Redesigning a nanobody against a bacterial tetraphosphatase

The starting design is a nanobody that sits on its target, the symmetrical bis(5'-nucleosyl)-tetraphosphatase from Bacillota, mainly through CDR2. All structures and binding effects here are computed, and would need experiments to confirm them.

Target sequence: MIDLARIEEALRCRLDDERLRHTRGVVDAAVAMARRWGADPEKARLAALLHDYAKGLPPERLLELGRRFGVIADPAEEAFPDLLHAPVGAELVREEGLARDPEVLAAIRWHTTGTPGMGLLEKVIWLADMIEPGRDFPGVEILRRLAERDLDEALLAGLDHTIAYVLRTGRLLHLGSVRTRNWLLAERRRAGKPWPVPAVSSAW

Starting nanobody: QVQLVESGGGLVQVGGSLRLSCVVSGSDVVFGDEGWYRQAPGKRREMVADIDYYGLIDYAGSVKGRFTISRDNAKKTSYLQMNNVKPEDTGVYYCRLILGGIYWGQGTQVTVSS

Modelled complex:
């Protein structure tokens, strides 16, 4: 299939040293969570390695590629094209033959907003990007502990954290994040779980 | 016509503290990813701290635990609090904003002396 040497070469052409360090942190977190929660650790490694493949592309280039691939789905992405790095990255990874597994490609595509109905690998990658060891923002330790106990509760808390930050700072809110957050909450209610207490970090 | 202006640089003793500021101005400023970078003489510009659209913060390993990035939305200002500075922290510090384009400030010099 695809060997790691080819992937590492492609990453070095795309990512600077700081982004590569982050990527390694995401790989570590994703593999650990995959093992804990029963996702395929090798798929987690591959998706984590490639999740930021389009990060660092100029905003005008992301917008051009987003139009070409037909993946622009929200006005927030036009105002801040860097939000396209996930869907554009998935299309570039597929087009360049770096990964072919639809599960891996979906984990890359949805690693920022999530999507309703997202599977285990997608949840693992979304959360690994947020809590990898290099992250140091208010509330991250709470999220790390939640991720060890309940993946879906950690994902819901993570989505709430990002939504609250966007609202507090007056930025455009990508509706995909809202749809994912509401889907998780509805699934929790359908499963008979209690309505979650506020899990938002008081540090925000 | 987004403009970024850094300030707060200067001379600081080893182990001391300094706070850098980056004021963002322009007619249609919508905040996105914000970061602080630094460049020592003869070296490449390196990331120091980054805060993304969703408030996720990442630091270079060499500054984690010592530096803090933060933001005041009302003042449209990004801050880099530098504590327990070391000689290797010497360099020109730049703020960077990613929005509809990539914008850089002119830089502010930080010099750590023993």
């Amino acid at each position: 299939m695809i060997d790691l040497a080819r992937i590492e070469e492609a990453l070095r052409c795309r990512l600077d040293d700081e982004r590569l360090r982050h990527t390694r942190g995401v790989v570590d977190a994703a593999v650990a969570m995959a093992r804990r929660w029963g996702a395929d650790p090798e798929k987690a490694r591959l998706a984590a390695l490639l999740h930021d493949y389009a990060k660092g592309l100029p905003p005008e280039r992301l917008l051009e590629l987003g139009r070409r691939f037909g993946v622009i789905a929200d006005p927030a992405e036009e105002a801040f094209p860097d939000l396209l790095h996930a869907p554009v990255g998935a299309e570039l990874v597929r087009e360049e033959g770096l990964a072919r597994d639809p599960e891996v490609l979906a984990a890359i595509r949805w690693h920022t907003t999530g999507t309703p109905g997202m599977g285990l690998l997608e949840k693992v990658i979304w959360l690994a990007d947020m809590i990898e060891p290099g992250r140091d923002f208010p509330g991250v330790e709470i999220l790390r502990r939640l991720a060890e106990r309940d993946l879906d509760e950690a994902l819901l808390a993570g989505l709430d954290h990002t939504i609250a930050y966007v609202l507090r700072t007056g930025r455009l809110l990508h509706l995909g994040s809202v749809r994912t957050r509401n889907w998780l909450l509805a699934e929790r209610r359908r499963a008979g779980k209690p309505w979650p207490v506020p899990a938002v970090s008081s540090a925000w | 016509q987004v403009q970024l202006v850094e300030s707060g640089g200067g001379l600081v003793q080893v182990g001391g503290s300094l706070r850098l500021s980056c004021v963002v101005s322009g007619s249609d400023v919508v905040f996105g990813d914000e970061g602080w970078y630094r460049q020592a003489p003869g070296k490449r510009r390196e990331m120091v701290a980054d805060i993304d659209y969703y408030g996720l913060i990442d630091y270079a390993g060499s500054v984690k635990g010592r530096f803090t990035i933060s933001r005041d939305n009302a003042k449209k200002t990004s801050y880099l609090q530098m504590n327990n500075v070391k000689p290797e922290d010497t360099g020109v510090y730049y703020c960077r904003l990613i929005l509809g384009g990539i914008y850089w400030g002119q830089g502010t010099q930080v010099t750590v002396s023993s």

Numbering is sequential along each chain, with no antibody scheme. In CDR2, Y53 and Y54 share a hydrophobic patch around target L83 and V166, L56 lies against target M130, R135 and F137, and I57 pairs its backbone with that of target D136. In CDR1, D33 and E34 form salt bridges with target K55 and R171, respectively. CDR3 rests on target F80 and P59.

The first mutant carries D58→N and I102→N, and following these changes, predicted binding is enhanced. D58 has a salt bridge with target R21 but lies near the negative charge of target E132. The neutral amide instead hydrogen-bonds to target E132, R135 and the G134 backbone. Position 102 loses its hold on target P59, so N58 is the likelier source of the gain, though neither change is tested alone. This becomes the baseline, the best design so far, on which further changes are made.

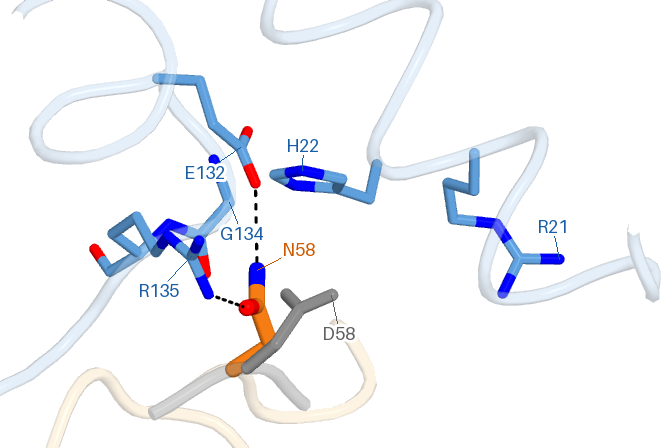
D58→N, with the old side chain in gray, the new one in orange, and target residues including R21, E132 and R135 in blue. These views use one predicted model apiece and draw its polar contacts as dashes; the text counts only contacts that most of the models share.

Next come F31→H, G55→V and Y59→R, and the predicted call is much weaker binding. The baseline has a backbone hydrogen bond from F31 to target R171, and Y59 leans on target D136. The mutant cannot be placed reliably, so its contacts are unknown. Valine may not fit where G55 skims target F137 and Y165.

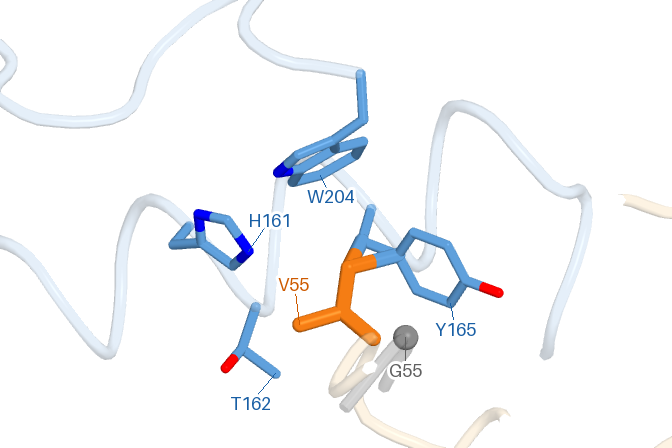
G55→V beside target T162, Y165 and W204.

The affinity of the D52→P, Y54→F mutant is estimated to be far below the baseline's. No dependable pose emerges. D52 only grazes target R135 and Y165, but proline restricts the backbone and might distort the loop that presents Y53 and its neighbor to the hydrophobic patch.

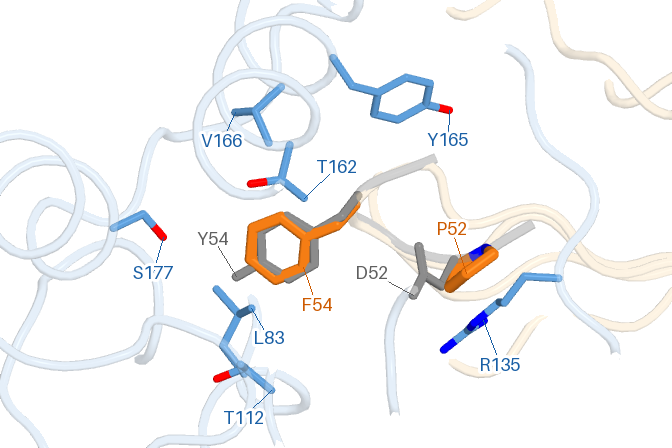
Y54→F and D52→P with target L83, R135, T162 and V166.

The modelled effect of D33→S, Y54→H and G101→L on binding is detrimental. Serine gives up the bridge to target K55, and L101 finds no steady partner. The smaller, more polar histidine meets target T112 and T162 but leaves L83 and V166, which plausibly costs hydrophobic burial. The hydrogen bonds of binder N58 also disappear.

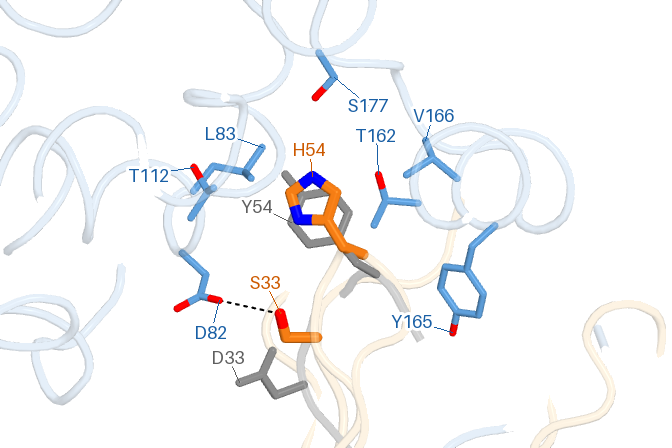
Y54→H and D33→S with target D82, L83, T112 and T162.

Following Y54→F, G100→D and G101→T, predicted binding improves. Phenylalanine keeps the contacts with target L83, T162 and V166, so the hydroxyl appears dispensable, and suspicion for the earlier loss with Y54→F falls on the proline. D100 and T101 only brush target P59 and E60, while binder I98 gains packing against that P59. All three changes carry forward, with their separate contributions unresolved.

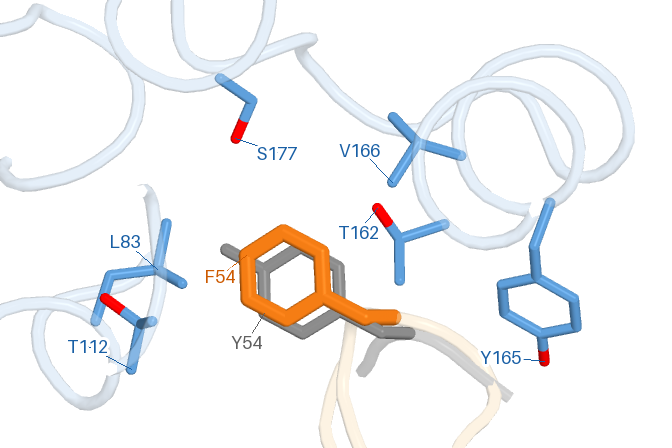
Y54→F among target L83, T162 and V166.

For D52→I, Y53→W and I98→F, the prediction is a large loss of binding. Y53 nestles among target F80, L83, V166 and R171 and hydrogen-bonds to the target L172 backbone, while I98 contacts target P59 and F80. Tryptophan is bulkier than tyrosine and lacks its hydroxyl, which could spoil that fit, but the mutant has no trustworthy pose to check.

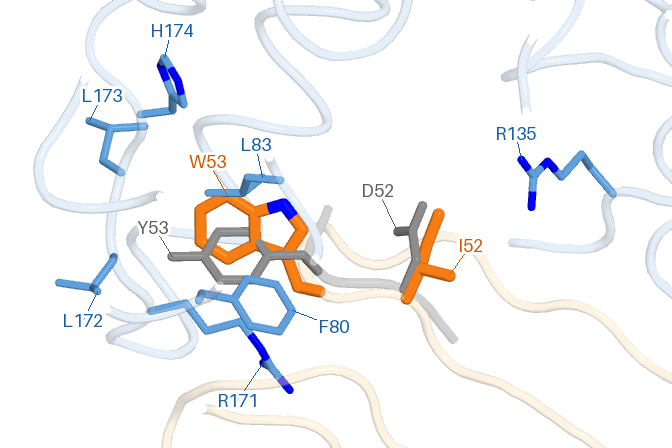
Y53→W and D52→I near target F80, L83, R171 and L172.

With F31→Y, G32→R and D100→Y, estimated affinity is far lower than the baseline's. The complex is too uncertain to read. F31 and D100 make only glancing contacts beforehand, whereas the G32 backbone bonds to target R171. An arginine there could bring unwelcome bulk and like charge.

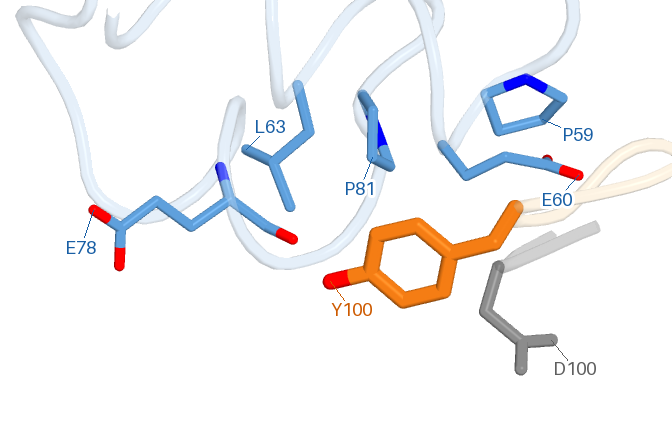
D100→Y, laid onto the earlier design's pose, near target P59, E60 and E78.

The computed effect of D52→E, I57→V and Y59→F on binding is favorable. One methylene longer than aspartate, E52 reaches target R19 and R135 and forms salt bridges, apparently outweighing its closeness to target D129. V57 keeps the backbone bond to target D136 and the packing on target F137, and F59 still lies against target D136. The new bridges are the most visible explanation, and all three changes enter the baseline.

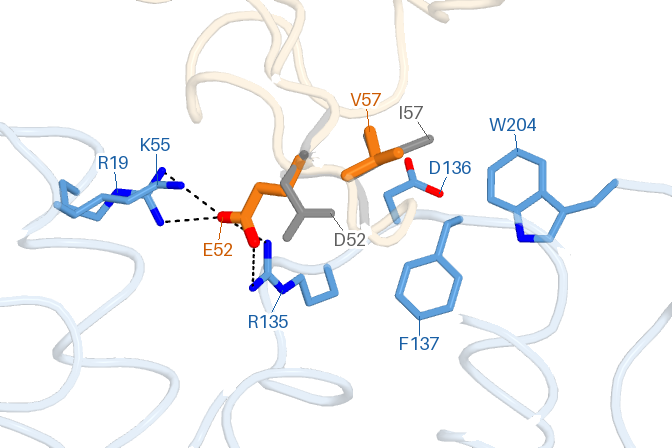
I57→V and D52→E with target R19, R135, D136 and F137.

After G32→D, I51→L and G55→F, predicted binding falls sharply. G32 bonds to target R171 in the baseline, and I51 and G55 lightly touch target Y165, but no reliable arrangement is found for the mutant. Both glycines have now been replaced in more than one poor mutant, suggesting that the loops need their small size or backbone freedom.

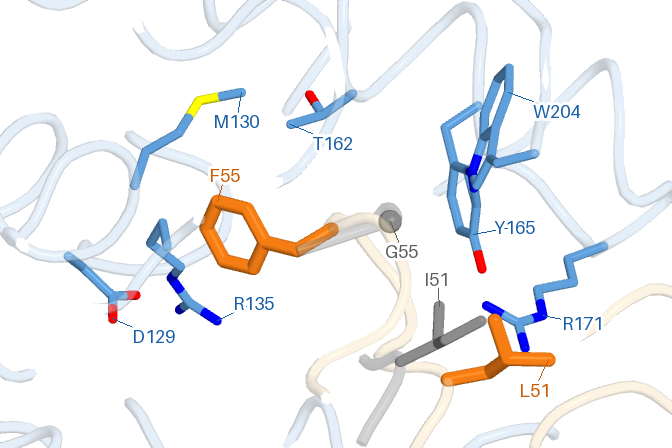
G55→F and I51→L near target M130, Y165 and W204.

The V29→E, D33→V and D100→Q mutant is predicted to bind better. Q100 turns a marginal contact into a hydrogen bond with the target E78 backbone and packing on target P81. V33 sheds both the bridge to target K55 and a likely repulsion from target D82, while E29 remains peripheral. Elsewhere, F31 gains packing on target T169, E34 does so on target R171, and Y53 adds a bond to the target H174 backbone. The benefit may be spread over several sites, and all three changes are kept.

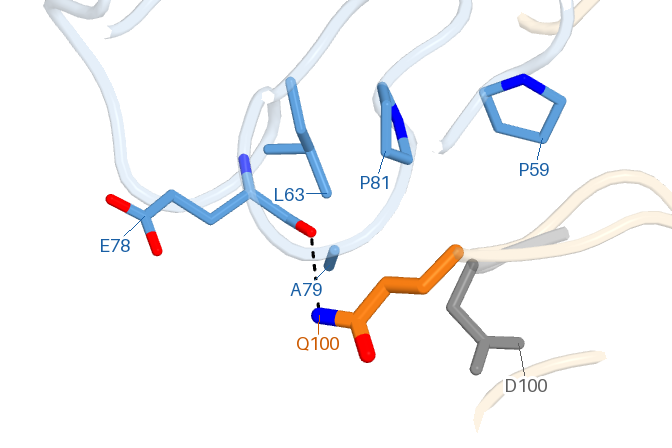
D100→Q beside target E78, A79 and P81.

Affinity with D50→T and L56→I is estimated to be below the baseline's. Threonine removes the salt bridge from D50 to target R19. I56 touches the same residues as leucine, yet neighboring V57 loses its backbone bond to target D136, and E52 trades its bridge with target R135 for one with target K55. Either the lost charge or the altered branching could be responsible.

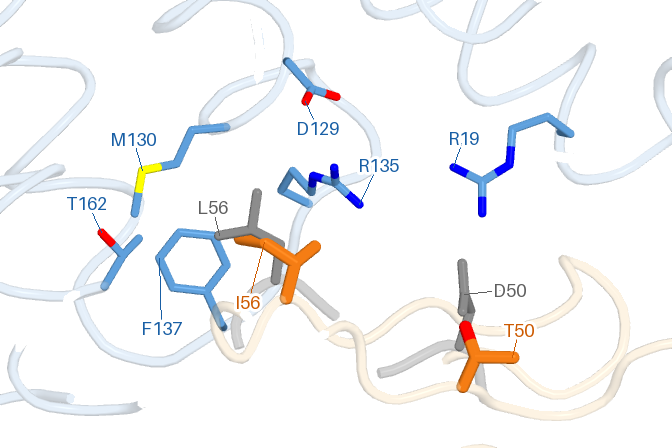
L56→I and D50→T with target R19, M130, R135 and F137.

The predicted effect of E34→M, V57→I and N102→T on binding is strongly detrimental. No credible pose remains. Earlier baselines accommodate I57, which points toward the other changes. N102 by now rests on target P59, but the likelier cost is at E34, whose salt bridge with target R171 methionine cannot make.

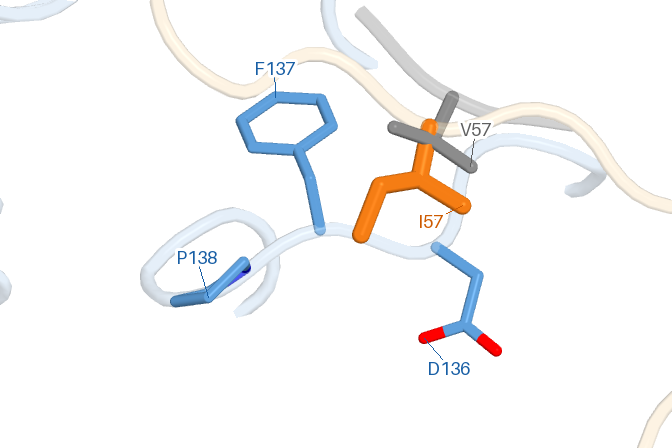
V57→I, laid onto the earlier design's pose, beside target D136, F137 and P138.

Following L56→I and F59→Y, modelled binding is reduced. I56 again contacts target M130, R135 and F137, but Y59 leaves target D136 and D50 loses its bridge to target R19. Tyrosine sits against target D136 in earlier designs, and both I56 mutants rearrange nearby salt bridges, so branching close to the backbone may shift CDR2.

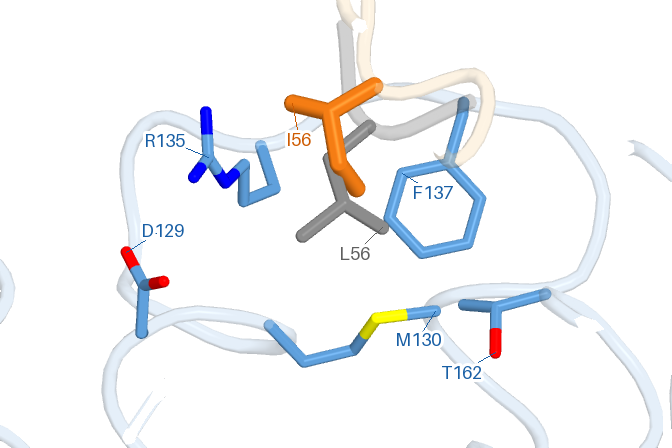
L56→I against target M130, R135 and F137.

For F31→D, L99→M and N102→L, the predicted call is weaker binding. Each position loses packing: F31 on target T169 and G170, L99 on target F80, and N102 on target P59. Their replacements make only faint contacts, and Y53 loses its bond to target H174. Loosening the edges seems to disturb the center too.

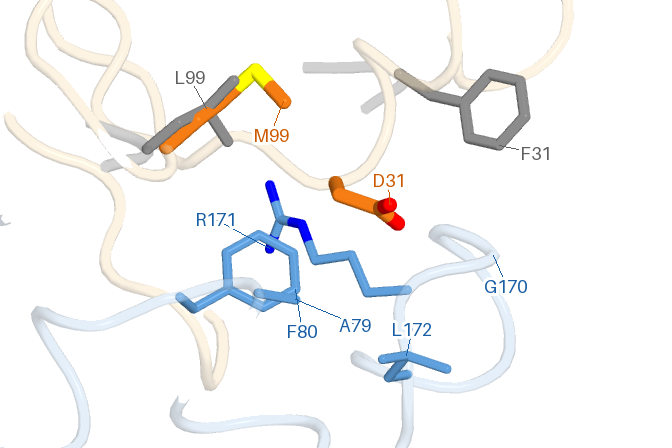
F31→D and L99→M, with the old binder laid onto the new pose, near target F80, G170 and R171.

The G32→R, F54→M and N102→S mutant has an estimated affinity far below the baseline's. M54 keeps target T112, T113 and T162 but misses L83, V166 and S177, suggesting that a flexible chain fills this pocket less well than a ring. R32 preserves the backbone bond to target R171, though E34 no longer packs there. S102 scarcely reaches target P59, and T101 loses a hydrogen bond to target E60.

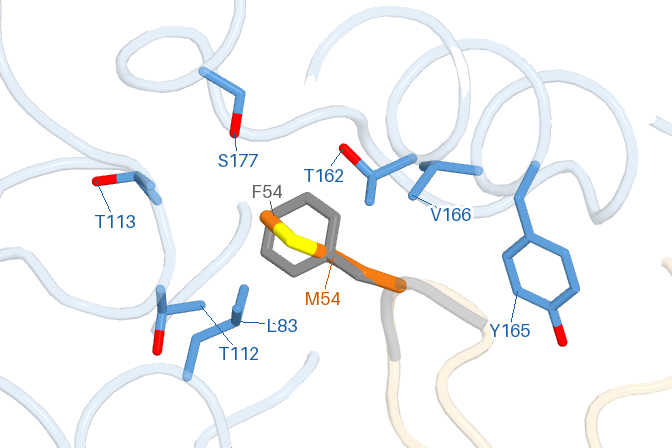
F54→M among target L83, T112, T162 and V166.

The best design overall is the one established by V29→E, D33→V and D100→Q, and it is predicted to bind far better than the start. It also carries E52, F54, V57, N58, F59, T101 and N102 from earlier changes.

Final nanobody: QVQLVESGGGLVQVGGSLRLSCVVSGSDEVFGVEGWYRQAPGKRREMVADIEYFGLVNFAGSVKGRFTISRDNAKKTSYLQMNNVKPEDTGVYYCRLILQTNYWGQGTQVTVSS

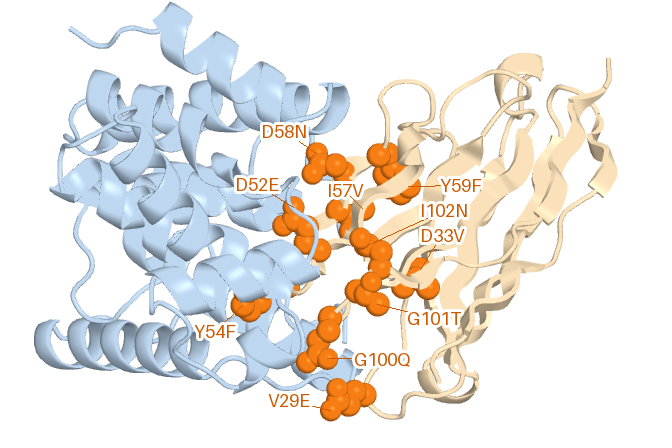
The final complex, with the target in pale blue, the binder in pale orange, and side chains that differ from the start as orange spheres.

The predictions favor an interface carried by CDR2. Its hydrophobic center has tyrosine at 53 to pack and bond to the target backbone, phenylalanine at 54 for the pocket around target L83 and V166, and leucine at 56 against target M130 and F137. Around it, they favor acids at 50 and 52 facing target R19, with 52 long enough to reach target R135, and a neutral amide at 58 beside target E132. Support comes from the backbone pairing of 57 with target D136, from G32 and E34 holding target R171, and from F31, L99 and Q100 at the edges.

The changes come in groups, so the cautions are inferences. On the binder, the predictions argue against replacing G32 or G55, removing the charge at 34 or 50, putting proline at 52, enlarging 53, using histidine or methionine at 54, and putting isoleucine at 56.